Side-chain replacements in a minibinder against peptide deformylase

The starting design was a 64-residue helical minibinder that rested its second and third helices and its C-terminal tail against bacterial peptide deformylase. The structures here were modeled rather than measured, so every effect on binding should be read as a prediction.

Target sequence: MALMVVIKYGDPMLRKKCAKVTDFSNLPILVDDMFDTMYEEEGIGLAANQVGVDLNLMVIDVSHTVETDDTHTFVNGEITDSWGDSVFEEGCLSIPEVRLEVKRPEFIKFKYQTIDGNEKEEEFTGLLGRAIQHEIDHLNGILIIDRVSPIVRMQVKKQLKEIEKESKQKKTPKDRKESFVL

Starting binder: MTEEMRERGRRLRKAAEGREEFPEDREEYVREEAREYWEEHPEYKEGPDSAEFLIKITLLLFGF

A model of the two together, with the target as the first chain:
């Protein structure tokens, strides 16, 4: 499996509404690479546009919880309803060193396709429900900095400027096999 | 994130290369970290095994 490069704040790919997946034939390879990248980056979720892929596709692993013992791959996901409130501190692999308190619905109703293209709609809550909401935001070009007040965003403005500056200067693609040395 | 937490994250990354070991170790790791954090933070009234507290600790250890 190959590691991909995680795209950082400042890159236009993070602001794009990602395209619907219509060709499922190569998804298993991409999904495996996304899981490997997510684990390497110490993540529990990853959206395809965070690795430079313009597809409505995300991977999540919260199997360390009693909520589930499985990993999850969601294709063409859409939140169709939400209710309740919760607040937790979140980090983002695309915004290193920034953690923010983010208010989100506790419950969601979520329509999606499996990696085989089968349609499902389910209710999610807890950590998995929050992870889905975070990744769906990415796939709609929304970042956690958009989910906080301008006052809170101002408190991390210097960090954001530093990340953006480095992102614009360091656009060297990495060969997946040759970048396993981390 | 502290240096100790970064080192633990590197160990989890190594385990992920052999996926079967990672899921088994991750739950015990998170629960152990949750207990330690809870003991040092008496302001939290939920027990260290509550779903809400485990979510909090997971989100301190990992990102999206």
């Amino acid at each position: 499996m190959a590691l991909m490069v995680v795209i950082k704040y400042g890159d236009p790919m993070l602001r794009k509404k990602c395209a619907k997946v219509t060709d499922f034939s190569n998804l298993p390879i991409l999904v495996d690479d996304m899981f490997d990248t997510m684990y390497e980056e110490e993540g529990i979720g990853l959206a395809a546009n965070q690795v430079g892929v313009d597809l409505n596709l995300m991977v999540i692993d919260v199997s360390h919880t009693v909520e589930t013992d499985d990993t999850h791959t969601f294709v063409n996901g859409e939140i169709t309803d939400s209710w309740g409130d919760s607040v937790f501190e979140e980090g983002c692999l695309s915004i290193p060193e920034v953690r923010l308190e983010v208010k989100r619905p506790e419950f969601i109703k979520f329509k999606y396709q499996t990696i085989d293209g089968n349609e499902k709609e389910e209710e999610f809550t807890g950590l998995l429900g929050r992870a889905i909401q975070h990744e769906i935001d990415h796939l709609n070009g929304i970042l956690i900095i958009d989910r906080v007040s301008p006052i809170v965003r101002m408190q991390v403005k210097k960090q954001l400027k530093e990340i953006e500056k480095e992102s614009k200067q360091k656009k060297t693609p990495k060969d997946r096999k040759e970048s396993f040395v981390l | 994130m502290t240096e100790e937490m970064r080192e633990r994250g590197r160990r989890l990354r190594k385990a992920a290369e052999g996926r079967e070991e990672f899921p088994e170790d991750r739950e015990e790791y998170v629960r152990e970290e949750a207990r330690e954090y809870w003991e040092e933070h008496p302001e939290y009234k939920e027990g260290p095994d509550s779903a809400e507290f485990l979510i909090k600790i997971t989100l301190l250890l990992f990102g999206f």

On the binder's second helix, Phe22 met target Tyr39, while Arg26, Glu27 and Val30 gathered around target His64. The third helix covered target Phe88 and Leu127, and its Thr58 hydrogen-bonded to target His64. The tail made backbone hydrogen bonds to target Glu42, Ile44, Gly91 and Leu93, and ended with Phe64 against target Ala131 and His134. Each variant was compared with the template, the best design up to that point.

1. Lysine in place of Gly9 left predicted binding about the same, and the template stayed. The glycine, on the first helix, had only grazed target Glu42. The pose shifted and the lysine found no lasting partner, suggesting that this position contributed little.

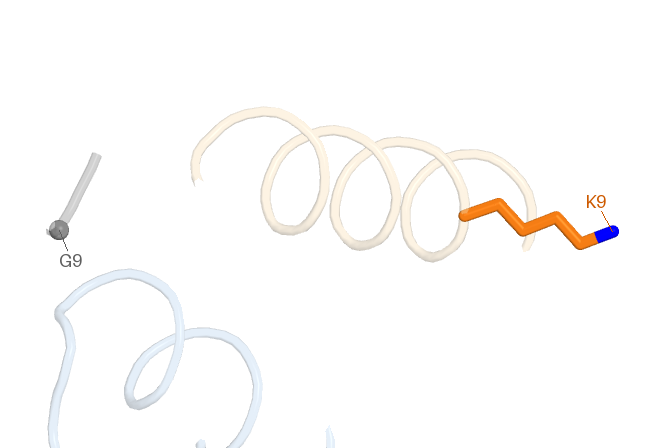
Lysine in place of Gly9, with the old binder laid onto the new pose and no target residue near enough to draw (in close-ups, old side chains are gray, new ones orange and target residues blue). The close-ups each come from a single predicted structure, whose polar contacts are dashed; the text goes by what most predictions agree on, which may be fewer bonds.

2. With serine in place of Arg19, the variant underperformed in silico and was dropped. It could not be placed reliably on the target. This second-helix arginine had held no stable target contact, so the contacts did not explain the loss.

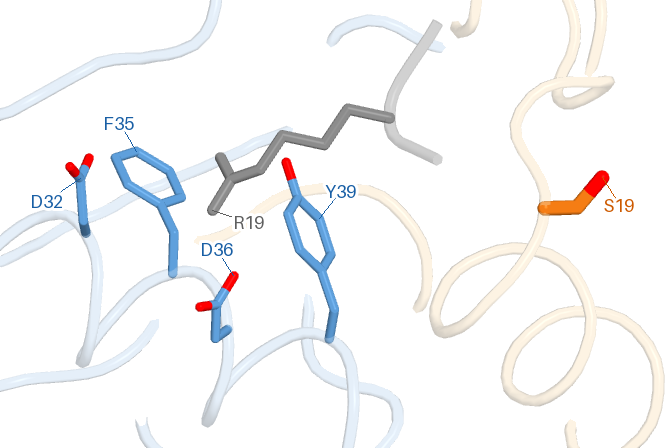
Serine in place of Arg19, laid onto the earlier pose near target Asp32, Phe35, Asp36 and Tyr39.

3. Arginine in place of Glu27, together with valine in place of Thr58, performed about as well as the template in silico and was not kept. Arg27 still touched target His64 and added a salt bridge to target Asp69 and a hydrogen bond to the target's Ser63 backbone. Valine preserved the threonine's packing but, lacking a hydroxyl, lost the hydrogen bond to target His64. The effects may have canceled, though the pair could not establish that.

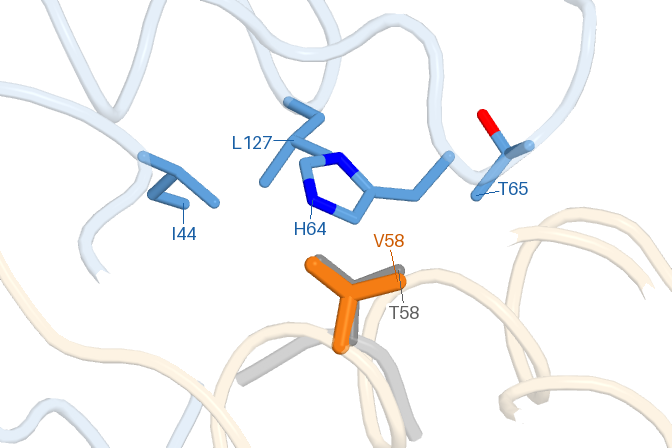
Valine in place of Thr58, with target Ile44, His64, Thr65 and Leu127.

4. A variant with valine in place of Arg26 and methionine in place of Leu60 was predicted to bind more weakly and was discarded. Arg26 had lain against target His64, while Leu60 had touched target Glu89 and bonded through its backbone to target Arg99. No dependable pose emerged, and either replacement could have been responsible.

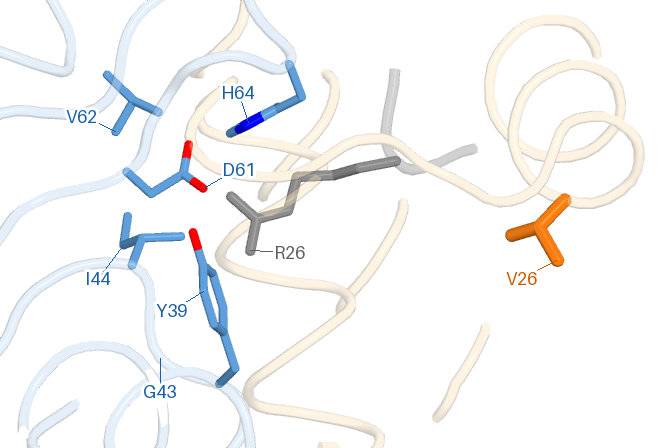
Valine in place of Arg26, laid onto the earlier pose near target Tyr39, Gly43, Ile44, Asp61 and His64.

5. Valine in place of Phe62 and glutamine in place of Gly63 were together predicted to diminish binding, so the template stood. Binder Phe62 had covered target Glu42 and Ile44, and Gly63 had paired with their backbones. The new pose was uncertain. A smaller side chain at 62 may have weakened packing, or glutamine may have crowded a spot suited to glycine.

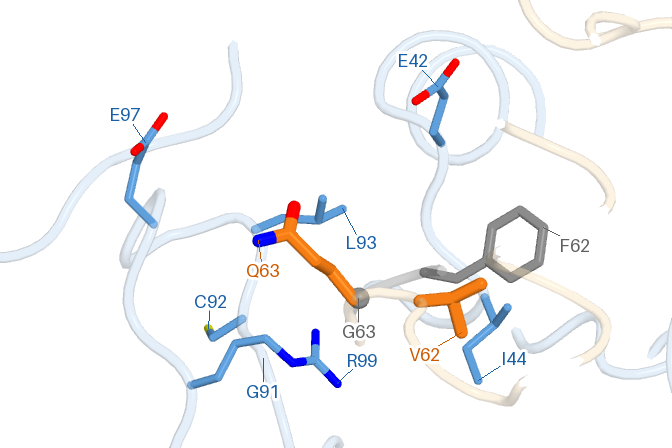
Valine in place of Phe62 and glutamine in place of Gly63, with target Glu42, Ile44, Gly91, Leu93 and Arg99.

6. Lysine in place of Pro23, combined with leucine in place of Phe64, outperformed the template in silico and succeeded it. The proline had scarcely reached target Ser63, whereas lysine rested against it and formed a salt bridge with target Asp69. Leu64 kept the phenylalanine's packing partners and its backbone bonds to target Gly91 and Leu93, but lost the one to target Gln50. The pose also shifted, bringing binder Arg19 against target Phe35 and Tyr39. The gain could not be assigned to either replacement alone.

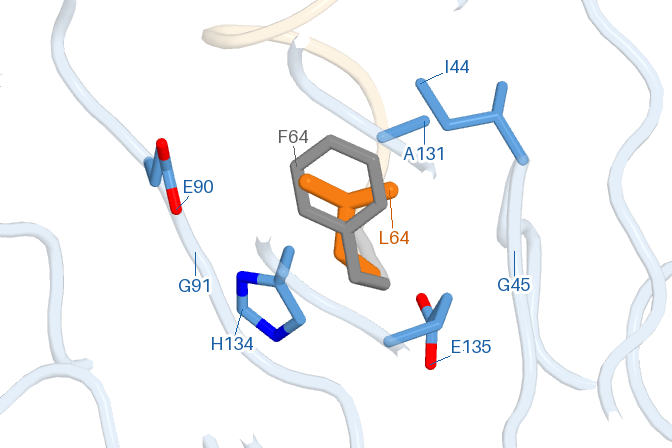
Leucine in place of Phe64, with target Ile44, Glu90, Gly91, Ala131 and His134.

7. Glutamine in place of Thr58 was predicted to boost binding and was carried forward. It retained the hydrogen bond to target His64 and the contact with target Leu127, but left target Ile44. Other contacts lapsed too, including the salt bridge from binder Lys23. Since threonine had also bonded to the histidine, the advantage perhaps lay in how well an amide fitted there.

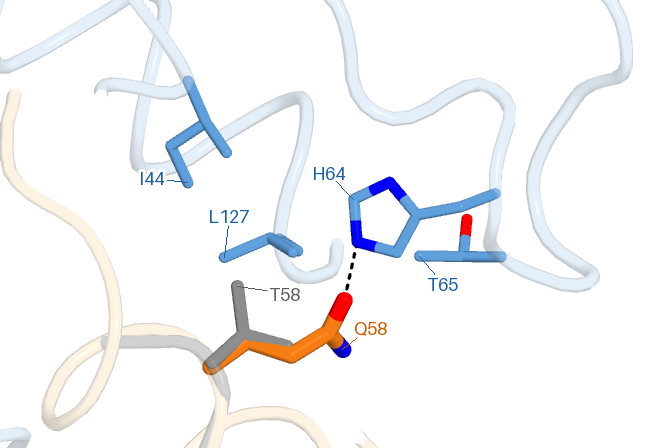
Glutamine in place of Thr58, with target Ile44, His64, Thr65 and Leu127.

8. On its own, arginine in place of Glu27 gave a variant expected to be a weaker binder, and it was set aside. The glutamate had lain against target His64; arginine moved to target Ser63 and Val66, and binder Arg26 also lost the histidine. Binder Lys23 regained its salt bridge to target Asp69, which evidently did not compensate.

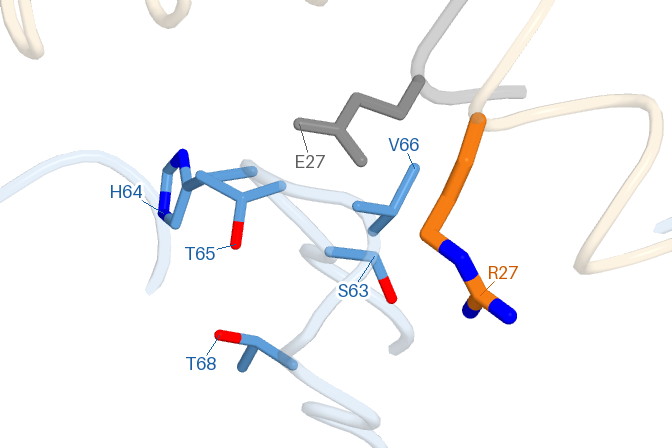
Arginine in place of Glu27, with target Ser63, His64, Thr65 and Val66.

9. Tyrosine in place of Phe22 underperformed in silico, leaving the template unchanged. Both rings sat against target Tyr39, so the contacts offered no clear cause. The added hydroxyl may have been costly to shield from water without a bonding partner.

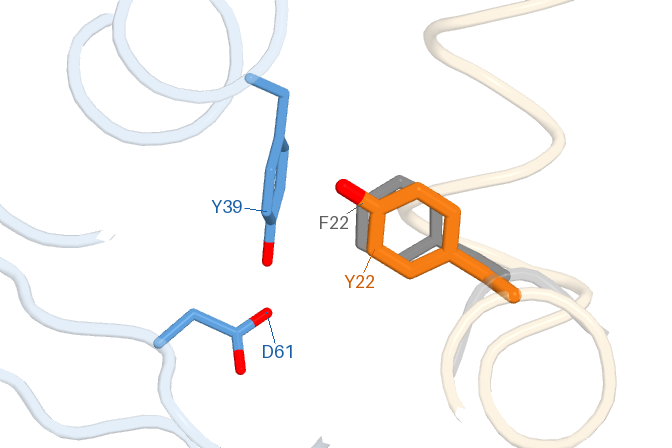
Tyrosine in place of Phe22, with target Tyr39 and Asp61.

10. With asparagine in place of Gln58, the design was predicted to bind more tightly and became the template. The hydrogen bond to target His64 and the contact with target Leu127 both persisted. Asparagine carries the same amide on a shorter arm, so it may have made that bond with less loss of flexibility.

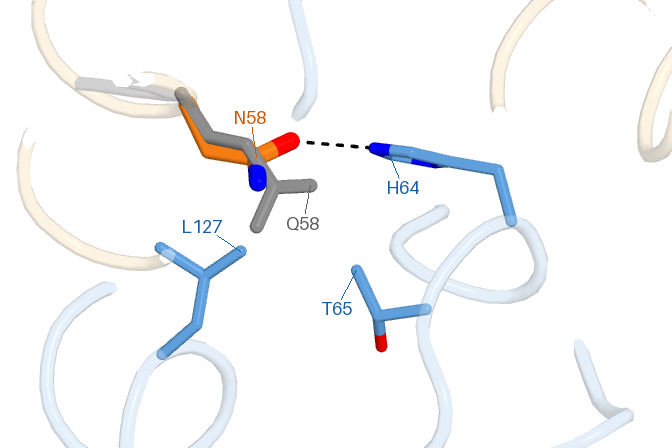
Asparagine in place of Gln58, with target His64, Thr65 and Leu127.

11. Arginine in place of Glu27, now alongside Asn58, was predicted to diminish binding and was not adopted. This time it kept the glutamate's contact with target His64 and added hydrogen bonds to the backbone of target Ser63, His64 and Val66. The contacts therefore did not account for the loss. One possibility was that glutamate better balanced the nearby positive charges of binder Lys23 and Arg26.

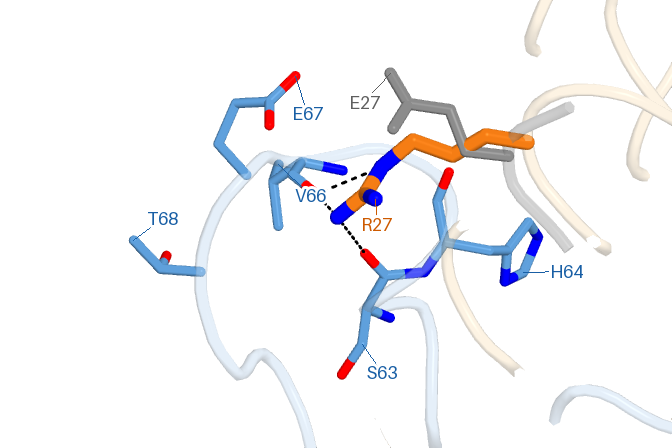
Arginine in place of Glu27, with target Ser63, His64, Val66 and Glu67.

12. Lysine in place of Arg26 yielded a variant predicted to bind more weakly, so arginine stayed. In this template, the arginine both leaned on target His64 and hydrogen-bonded to the backbone of target Gly43. Lysine kept only the histidine contact, suggesting that the reach and shape of the guanidinium group mattered beyond its charge.

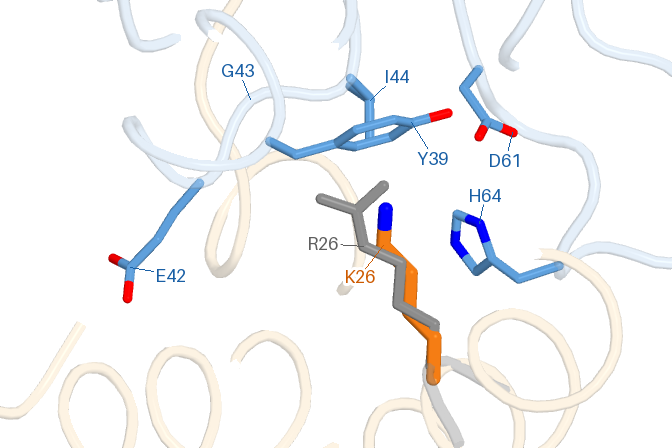
Lysine in place of Arg26, with target Gly43, Ile44, Asp61 and His64.

13. Arginine in place of Lys23 made no appreciable difference in silico, and lysine was retained. Both touched target Ser63, but arginine traded a hydrogen bond to the target's Asp69 backbone for one to Ser63, and also reached target His64. Either long, basic side chain apparently suited this polar loop.

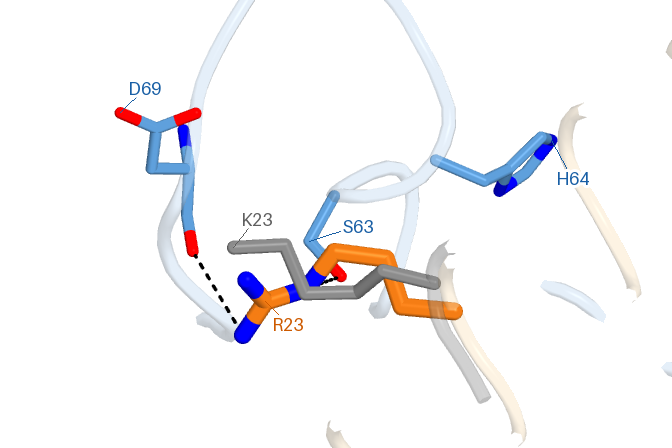
Arginine in place of Lys23, with target Ser63, His64 and Asp69.

14. A variant combining arginine in place of Glu27 with valine in place of Asn58 was expected to be a far weaker binder and was rejected. The pose shifted, and Arg27 extended from target His64 to Val66 and Glu67. Valine gained contact with target Ile44 but could not make the asparagine's hydrogen bond to target His64. The same residues had been neutral in variant 3, perhaps because they displaced threonine there rather than the more favorable asparagine.

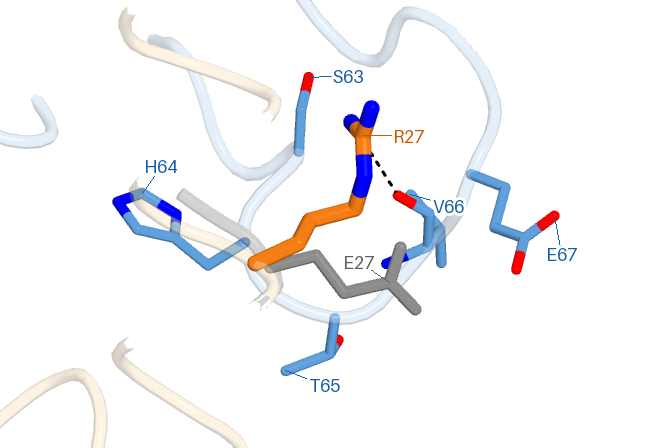
Arginine in place of Glu27, with target Ser63, His64, Thr65, Val66 and Glu67.

15. Tyrosine in place of Phe22, paired with arginine in place of Glu27, underperformed in silico and was not kept. Tyr22 stayed against target Tyr39, and Arg27 added bonds to the backbone of target Ser63 and Val66. Binder Arg19 gained salt bridges to target Asp32 and Asp36, while binder Lys23 lost its bond to target Asp69. The new contacts did not rescue replacements that had each fared poorly alone.

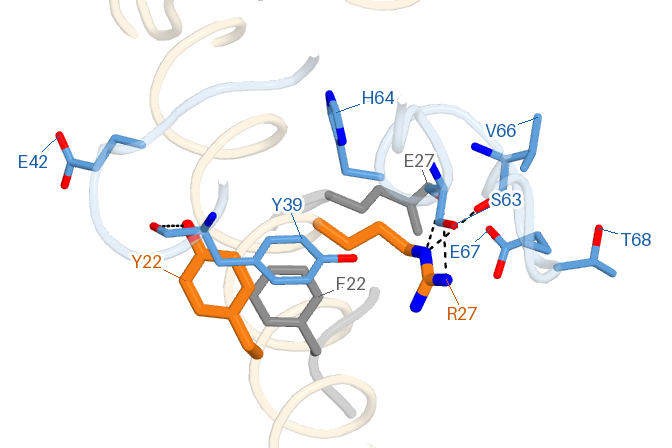
Tyrosine in place of Phe22 and arginine in place of Glu27, with target Tyr39, Ser63, His64 and Val66.

16. Tyrosine in place of Phe22 with valine in place of Asn58 was predicted to bind more weakly, and the template held. The ring remained on target Tyr39. Valine added contacts with target Ile44 and Thr65 but forfeited the hydrogen bond to target His64, and binder Arg26 exchanged its bond to target Gly43 for a salt bridge with target Asp61. Because tyrosine had been unfavorable alone, valine's share of the loss was unclear.

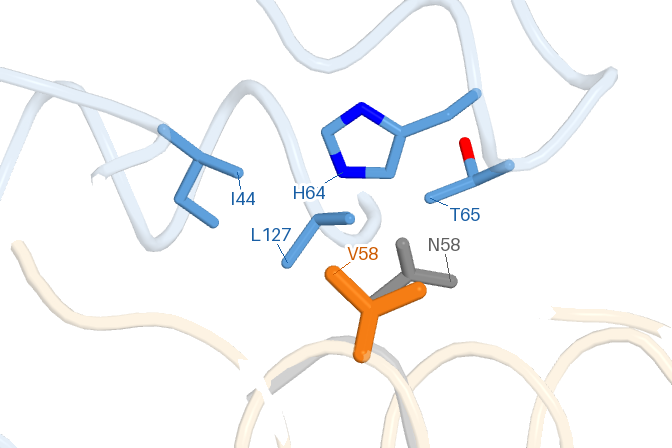
Valine in place of Asn58, with target Ile44, His64, Thr65 and Leu127.

The best design was variant 10, which carried lysine in place of Pro23, asparagine in place of Thr58 and leucine in place of Phe64. It was predicted to bind far more tightly than the starting design, with a confidently modeled interface.

Final binder: MTEEMRERGRRLRKAAEGREEFKEDREEYVREEAREYWEEHPEYKEGPDSAEFLIKINLLLFGL

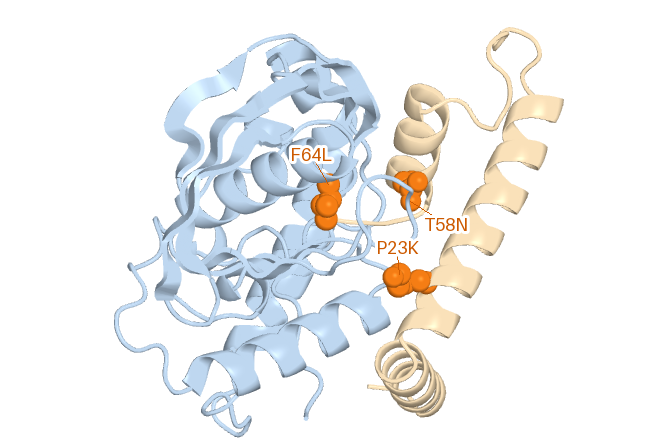
The final complex, with the target pale blue, the binder pale orange and side chains that differ from the start as orange spheres.

Against this target, the predictions favored a binder that surrounded target His64 with polar side chains: an amide at 58, preferably asparagine, glutamate at 27, and arginine at 26, which also reached the target's Gly43 backbone. Lysine or arginine served at 23, beside target Ser63, although the lysine arrived together with Leu64 and its separate benefit was unresolved. Arginine was preferred to serine at 19, where it ultimately engaged target Asp61 and Ser63, and phenylalanine to tyrosine at 22, against target Tyr39.

The rest of the modeled interface relied on nonpolar packing and backbone bonds. Binder Ile55 and Leu59, never varied, covered target Phe88 and Leu127, and the backbone of binder Leu59 and Leu60 bonded to target Arg99. In the tail, Phe62 and Leu64 met target Ile44, while Gly63 and Leu64 paired with the target's backbone.

The predictions argued against arginine at 27, lysine at 26 and tyrosine at 22. Less directly, since these came only in pairs, they discouraged trading the amide at 58 for valine or altering Phe62 and Gly63 together. Added salt bridges and hydrogen bonds were not by themselves a reliable sign of tighter predicted binding.